Interviewer: The surface this nanobody covers is a mostly helical stretch near the C-terminal end of its target, an ArsR family transcriptional regulator from Actinomycetota.

The target sequence is: MTRPLYQLKAEFFKTLGHPVRIRVLELLSEREHAVSELVAEIKIEPANLSQHLAVLRRAGLVTTRKDGSAVHYSVTSQQVSELLAVARSILSGVLFGQIELLQDLRSS

The starting binder is: QLQLVESGGGLVQAGGSMRLSCAASGSISGGWTGWHRQAPGKQRELVAAIDDKFTDYDDSVKGRFTISRDNTKNTVYLQMNSLKVEDTAVYYCAKLDVGDDLTLYWGQGTQVTVSS

This is the structural model for those sequences.
Amino acid sequence: MTRPLYQLKAEFFKTLGHPVRIRVLELLSEREHAVSELVAEIKIEPANLSQHLAVLRRAGLVTTRKDGSAVHYSVTSQQVSELLAVARSILSGVLFGQIELLQDLRSS
Amino acid sequence: QLQLVESGGGLVQAGGSMRLSCAASGSISGGWTGWHRQAPGKQRELVAAIDDKFTDYDDSVKGRFTISRDNTKNTVYLQMNSLKVEDTAVYYCAKLDVGDDLTLYWGQGTQVTVSS
Repeated sequence: MTRPLYQLKAEFFKTLGHPVRIRVLELLSEREHAVSELVAEIKIEPANLSQHLAVLRRAGLVTTRKDGSAVHYSVTSQQVSELLAVARSILSGVLFGQIELLQDLRSS
Repeated sequence: QLQLVESGGGLVQAGGSMRLSCAASGSISGGWTGWHRQAPGKQRELVAAIDDKFTDYDDSVKGRFTISRDNTKNTVYLQMNSLKVEDTAVYYCAKLDVGDDLTLYWGQGTQVTVSS
């Protein structure tokens, strides 16, 4: 029994739908990171970050390699990076066209 | 700090054409760049915008105005054809940087006046 593709797409977007997980994927789209680097950049408790990394890894969006005693994370596909770029373009295009919305965000 | 300098504005008769240029002091790729305009007594409004893959136009200028850019010259252009008196405004070049802070850079503006 197969699930319709739109349901799988919805689950995929739910996996992306957390600020920490978005930020992890943004950082890993630039280059791979050790866990300690992700903790420092995101300024989050390591245990909380580990939970988000596990969600991303189980979903097949990130992978690991060992470098001595450190574990490094990277994205599994450049298409994830492309998706994030499109999302940024959509959001920033709305703000570019509606500068009152941009002013409201910066005031908050 | 990115600087934007508009040129090409002036006086033109209705039905005429005009080309605006906006020279940037740095790269204009990787984000939205384009034009807003402000007519006397009105709010500044979007005219046309371009990013790496997409363009967007206000409905009032579709089919008459064309935005383009040259990334090697860090310049964005607005070709304005079939100009109407209603197009009279100050035209501002803008760039939105979407790094950690959403920073909107503006040029000083160039006057476009369309006479009947």

How do they meet?

Designer: The target's F96 sits among binder residues W32, H36, L46, A49, A94, L96 and L104. Toward one end of the site, binder D51 hydrogen-bonds to target S89, and toward the other, binder L102 makes a backbone hydrogen bond to target R106. Numbering runs sequentially along each chain, not by an antibody scheme. All the structures and outcomes we discuss are computed, and none is measured.

Interviewer: What does G31->Y do in the binder's CDR1?

Designer: It scores about level with the start. Neither glycine nor tyrosine keeps a steady contact with the target, although binder R44 gains one with target I99. The starting design remains the parent, the best design so far and the basis for the next variant.

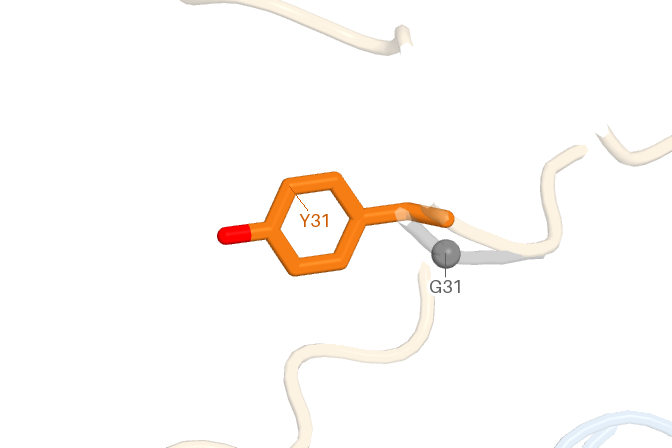
G31->Y is shown with the old side chain gray and the new one orange; target residues, blue in close-ups, are too distant to appear here. Each close-up shows one of several predicted models, with close polar atoms joined by dashes; the text counts only contacts that most of the models share.

Interviewer: And L104->M, in CDR3?

Designer: That variant scores above the parent and replaces it. Leucine lies against target F96, I99 and L102, while methionine keeps F96 and L102. Elsewhere, binder R44 picks up target I99, binder L96 takes over from binder L102 against target L102, and binder D101 gains a backbone hydrogen bond to target R106. The flexible methionine may let its neighbours settle better along the helix.

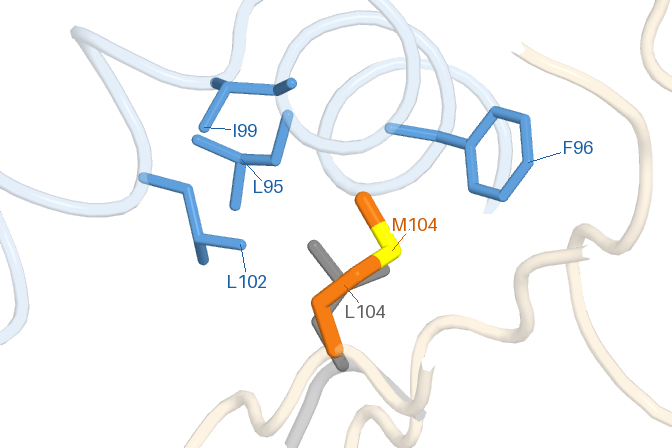
L104->M is shown with target L95, F96, I99 and L102.

Interviewer: What about G99->D in the same loop?

Designer: It scores above the parent and is carried forward. Glycine has no lasting contact, whereas aspartate forms a salt bridge with target R88. Binder V98 now rests on target S92 and leaves R88, and binder Q43 gains a hydrogen bond to target E100. Pairing opposite charges at the edge of the site is the likeliest source of the gain.

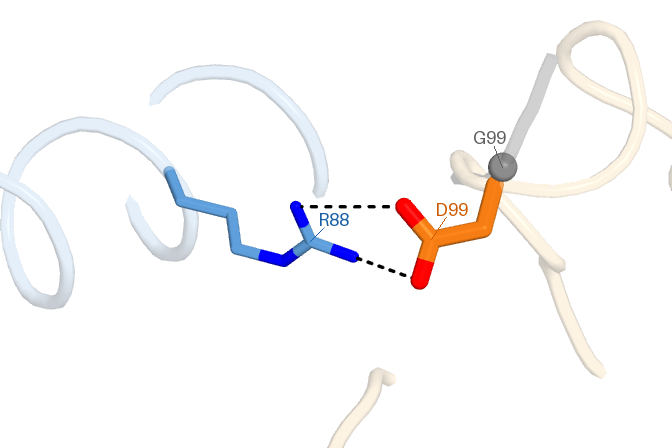
G99->D is shown with target R88.

Interviewer: How does A94->W fare, at the base of CDR3?

Designer: It scores far below the parent. Alanine sits directly against target F96, and with tryptophan the binder cannot be placed reliably on the target. The large ring presumably claims the space that F96 needs.

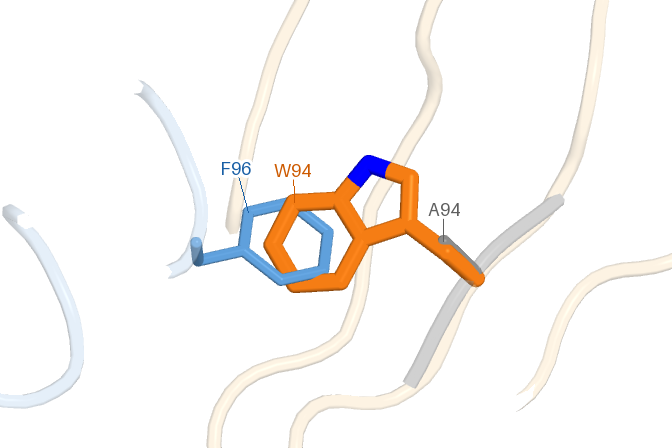
A94->W is shown with target F96, the variant overlaid on the parent's pose.

Interviewer: What happens with W32->H in CDR1?

Designer: The two score about the same, so tryptophan stays. It lies against target S92, G93 and F96, with hydrogen bonds to S92 and the backbone of S89. Histidine covers all of these and keeps the bond to S92, though not the one to S89. A smaller ring seems sufficient here.

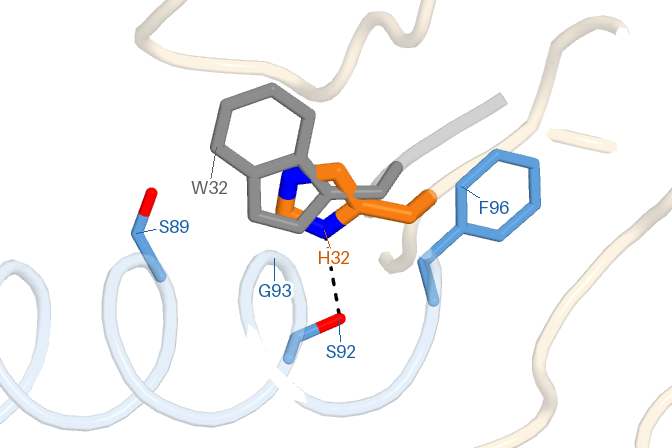
W32->H is shown with target S89, S92, G93 and F96.

Interviewer: And D101->P in CDR3?

Designer: This one scores below the parent. Aspartate holds target R106 through a salt bridge and a backbone hydrogen bond. Proline loses both and only grazes target S92, L95 and L102, while binder L96 and V98 also lose contacts. Removing the charge and constraining the backbone may each contribute.

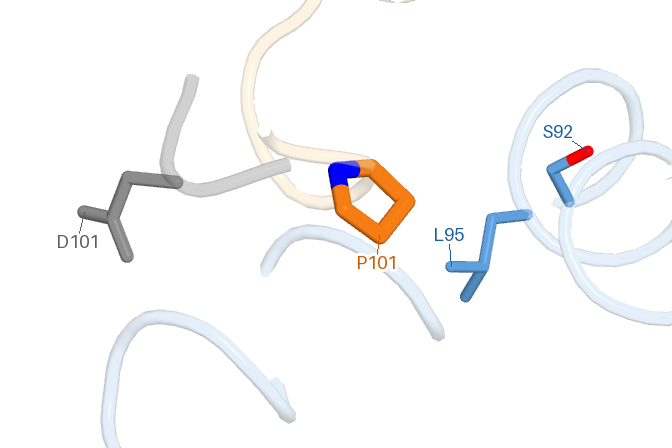
D101->P is shown with target S92 and L95, the parent overlaid on the variant's pose.

Interviewer: In CDR2, what does D51->M do?

Designer: It scores below the parent. Methionine still touches target S89, but aspartate's hydrogen bond to it is gone. The serine is probably better served by a polar partner than by a greasy one.

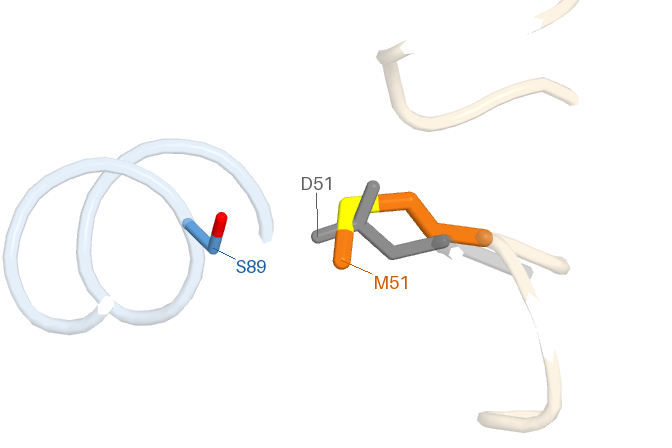
D51->M is shown with target S89.

Interviewer: How about W32->F?

Designer: It scores on a par with the parent and is not kept. Phenylalanine rests against target S89, S92, G93 and F96 without any of tryptophan's hydrogen bonds. Together with the histidine variant, this suggests that a flat ring over these small helix residues matters more than the bonds it makes.

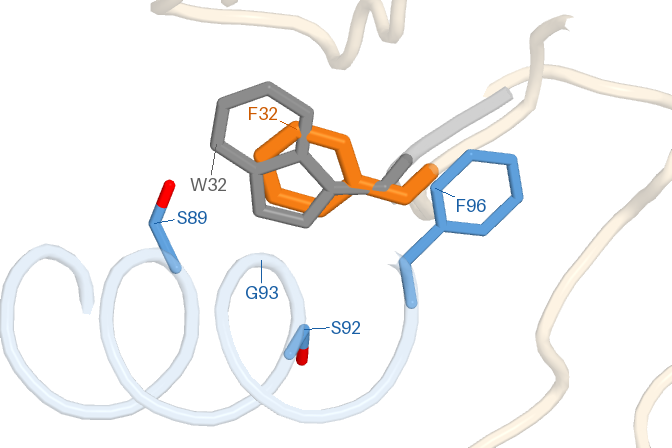
W32->F is shown with target S89, S92, G93 and F96.

Interviewer: What comes of G34->Q, also in CDR1?

Designer: The variant scores far below the parent. Glycine only brushes target F96, yet with glutamine there is no dependable predicted arrangement of the complex. Glycine's contribution may be the room it leaves for the target's ring.

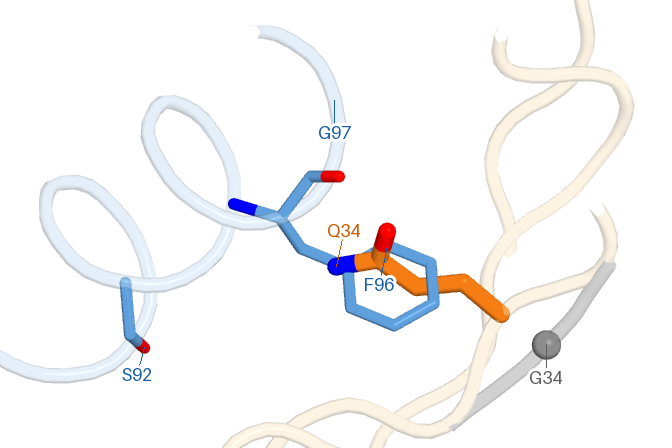
G34->Q is shown with target S92, F96 and G97, the variant overlaid on the parent's pose.

Interviewer: And L102->V in the binder's CDR3?

Designer: Valine scores below leucine. The binder's leucine reaches target L95, L102, L105 and R106, and makes a backbone hydrogen bond to R106. Valine retains only target L102, and binder D101 loses its backbone bond to R106 too. The shorter, beta-branched side chain apparently cannot span this patch.

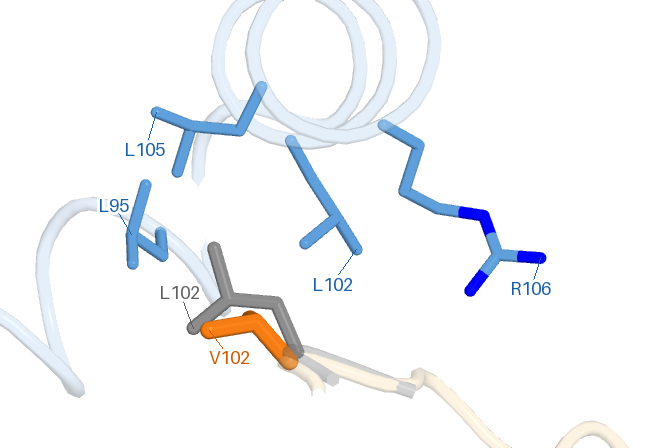
Binder L102->V is shown with target L95, L102, L105 and R106.

Interviewer: What does G34->A give?

Designer: It scores far below the parent. Where glycine allows a light touch on target F96, alanine leaves the binder without a trustworthy placement. Since a single methyl group fares as glutamine does, I infer that there is no room for a side chain, though a need for glycine's backbone flexibility could also explain both.

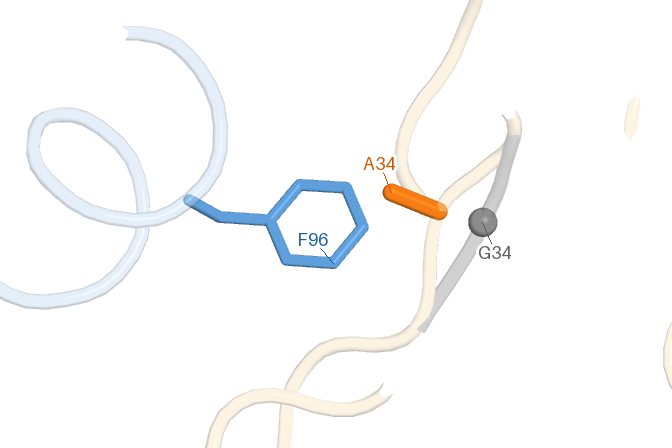
G34->A is shown with target F96, the variant overlaid on the parent's pose.

Interviewer: How does the binder take L96->F in CDR3?

Designer: That scores below the parent. Both side chains contact target S92, L95, F96 and L102, so their partners alone do not explain it. Binder L102 does lose target L95, which may mean the bulkier ring disturbs the neighbouring packing.

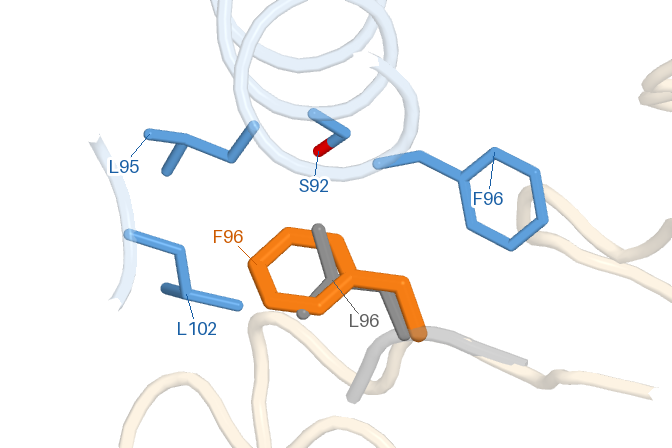
Binder L96->F is shown with target S92, L95, F96 and L102.

Interviewer: And D51->Y?

Designer: Tyrosine scores below aspartate. Like methionine, it leans on target S89 without forming the hydrogen bond, despite having a hydroxyl. Both results fit a preference for a short side chain that places an acceptor beside the serine.

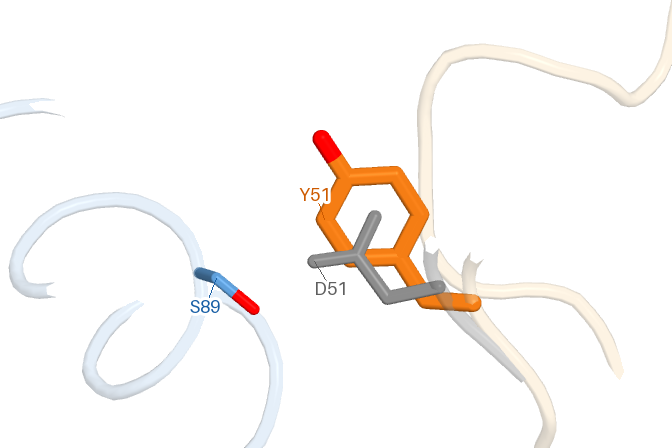
D51->Y is shown with target S89.

Interviewer: What does G31->Y do now that the parent carries M104 and D99?

Designer: Here it scores above the parent and takes its place. Glycine has no steady contact, while tyrosine lightly touches target R88. Perhaps binder D99 holds that arginine within reach, which would fit the lack of effect earlier, but so faint a contact is a thin explanation. The bond from binder Q43 to target E100 disappears, as it does in several level and lower-scoring variants, so it does not track the outcome.

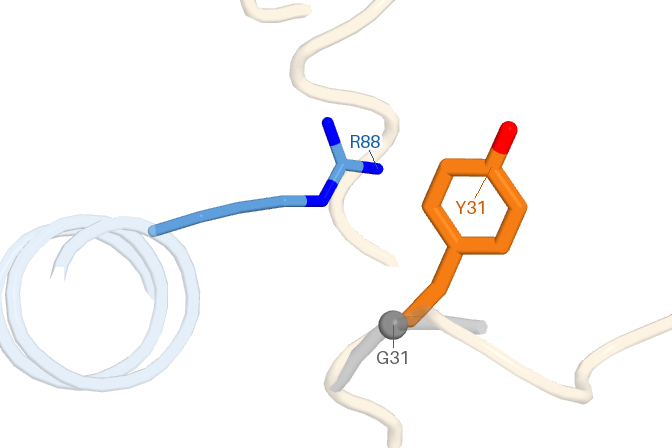
G31->Y is shown with target R88.

Interviewer: And binder L102->V on this parent?

Designer: Again it scores below. Leucine contacts target L95, L102 and R106, whereas valine meets only target L102, and the backbone bonds from binder positions 101 and 102 to R106 are lost. The same pattern in two backgrounds supports the idea that leucine's reach holds this part of the loop in place.

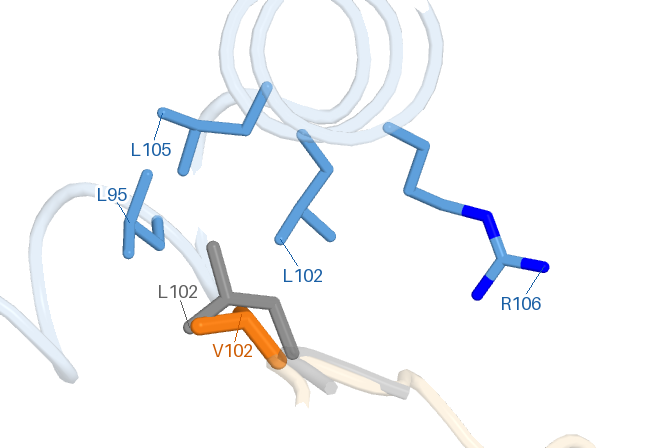
Binder L102->V is shown with target L95, L102, L105 and R106.

Interviewer: What about Y31->R?

Designer: Arginine scores below tyrosine, which stays. The light touch on target R88 goes with nothing steady in its place, and binder L102 loses target L95 and L102. A positive charge near R88 may be unwelcome, although that does not directly explain the changes in CDR3.

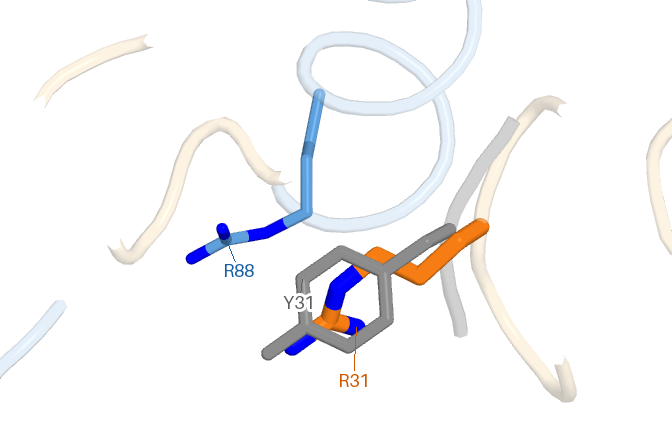
Y31->R is shown with target R88.

Interviewer: How does T33->V do in CDR1?

Designer: It scores about even with the parent, so threonine is retained. The two are similar in shape, and each only skims target F96. The hydroxyl appears to matter little.

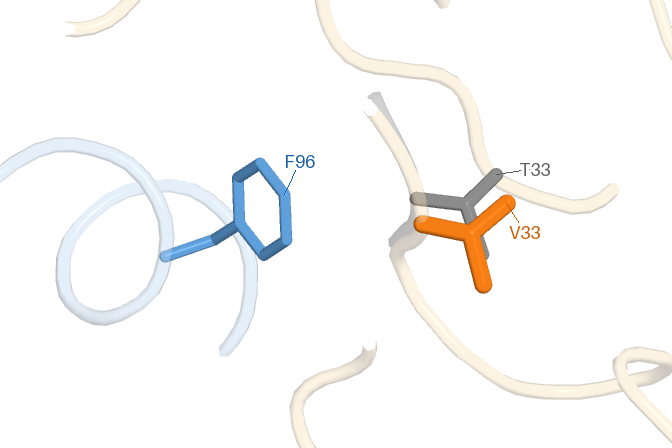
T33->V is shown with target F96.

Interviewer: Which design comes out best overall?

Designer: The one carrying L104->M, G99->D and G31->Y. It scores far above the start, and its interface is predicted with moderate confidence.

Its sequence is: QLQLVESGGGLVQAGGSMRLSCAASGSISGYWTGWHRQAPGKQRELVAAIDDKFTDYDDSVKGRFTISRDNTKNTVYLQMNSLKVEDTAVYYCAKLDVDDDLTMYWGQGTQVTVSS

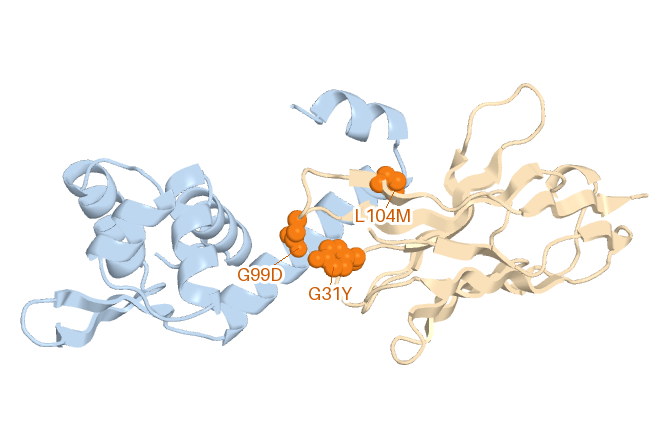
The whole final complex is shown with the target pale blue, the binder pale orange and the side chains changed by G31->Y, G99->D and L104->M as orange spheres.

Interviewer: So what does this target want from a binder?

Designer: The predictions favor a largely hydrophobic pocket with room for target F96. That means keeping binder G34 and A94 small, with leucine at 96, methionine at 104 and a ring at 32, where tryptophan, histidine and phenylalanine do about equally well. Binder H36, R44, L46, A49 and W106 complete the surface against target F96 and I99, though no variant tests them.

Around that core, they favor aspartate at binder 51 for target S89, at 99 for target R88 and at 101 for target R106. Binder 102 does better with leucine's reach, and tyrosine helps at 31 once M104 and D99 are present. They disfavor methionine or tyrosine at binder 51, phenylalanine at 96, proline at 101, valine at 102 and arginine in place of Y31. Most of all, they argue against added bulk at 34 or 94, beside the target's F96.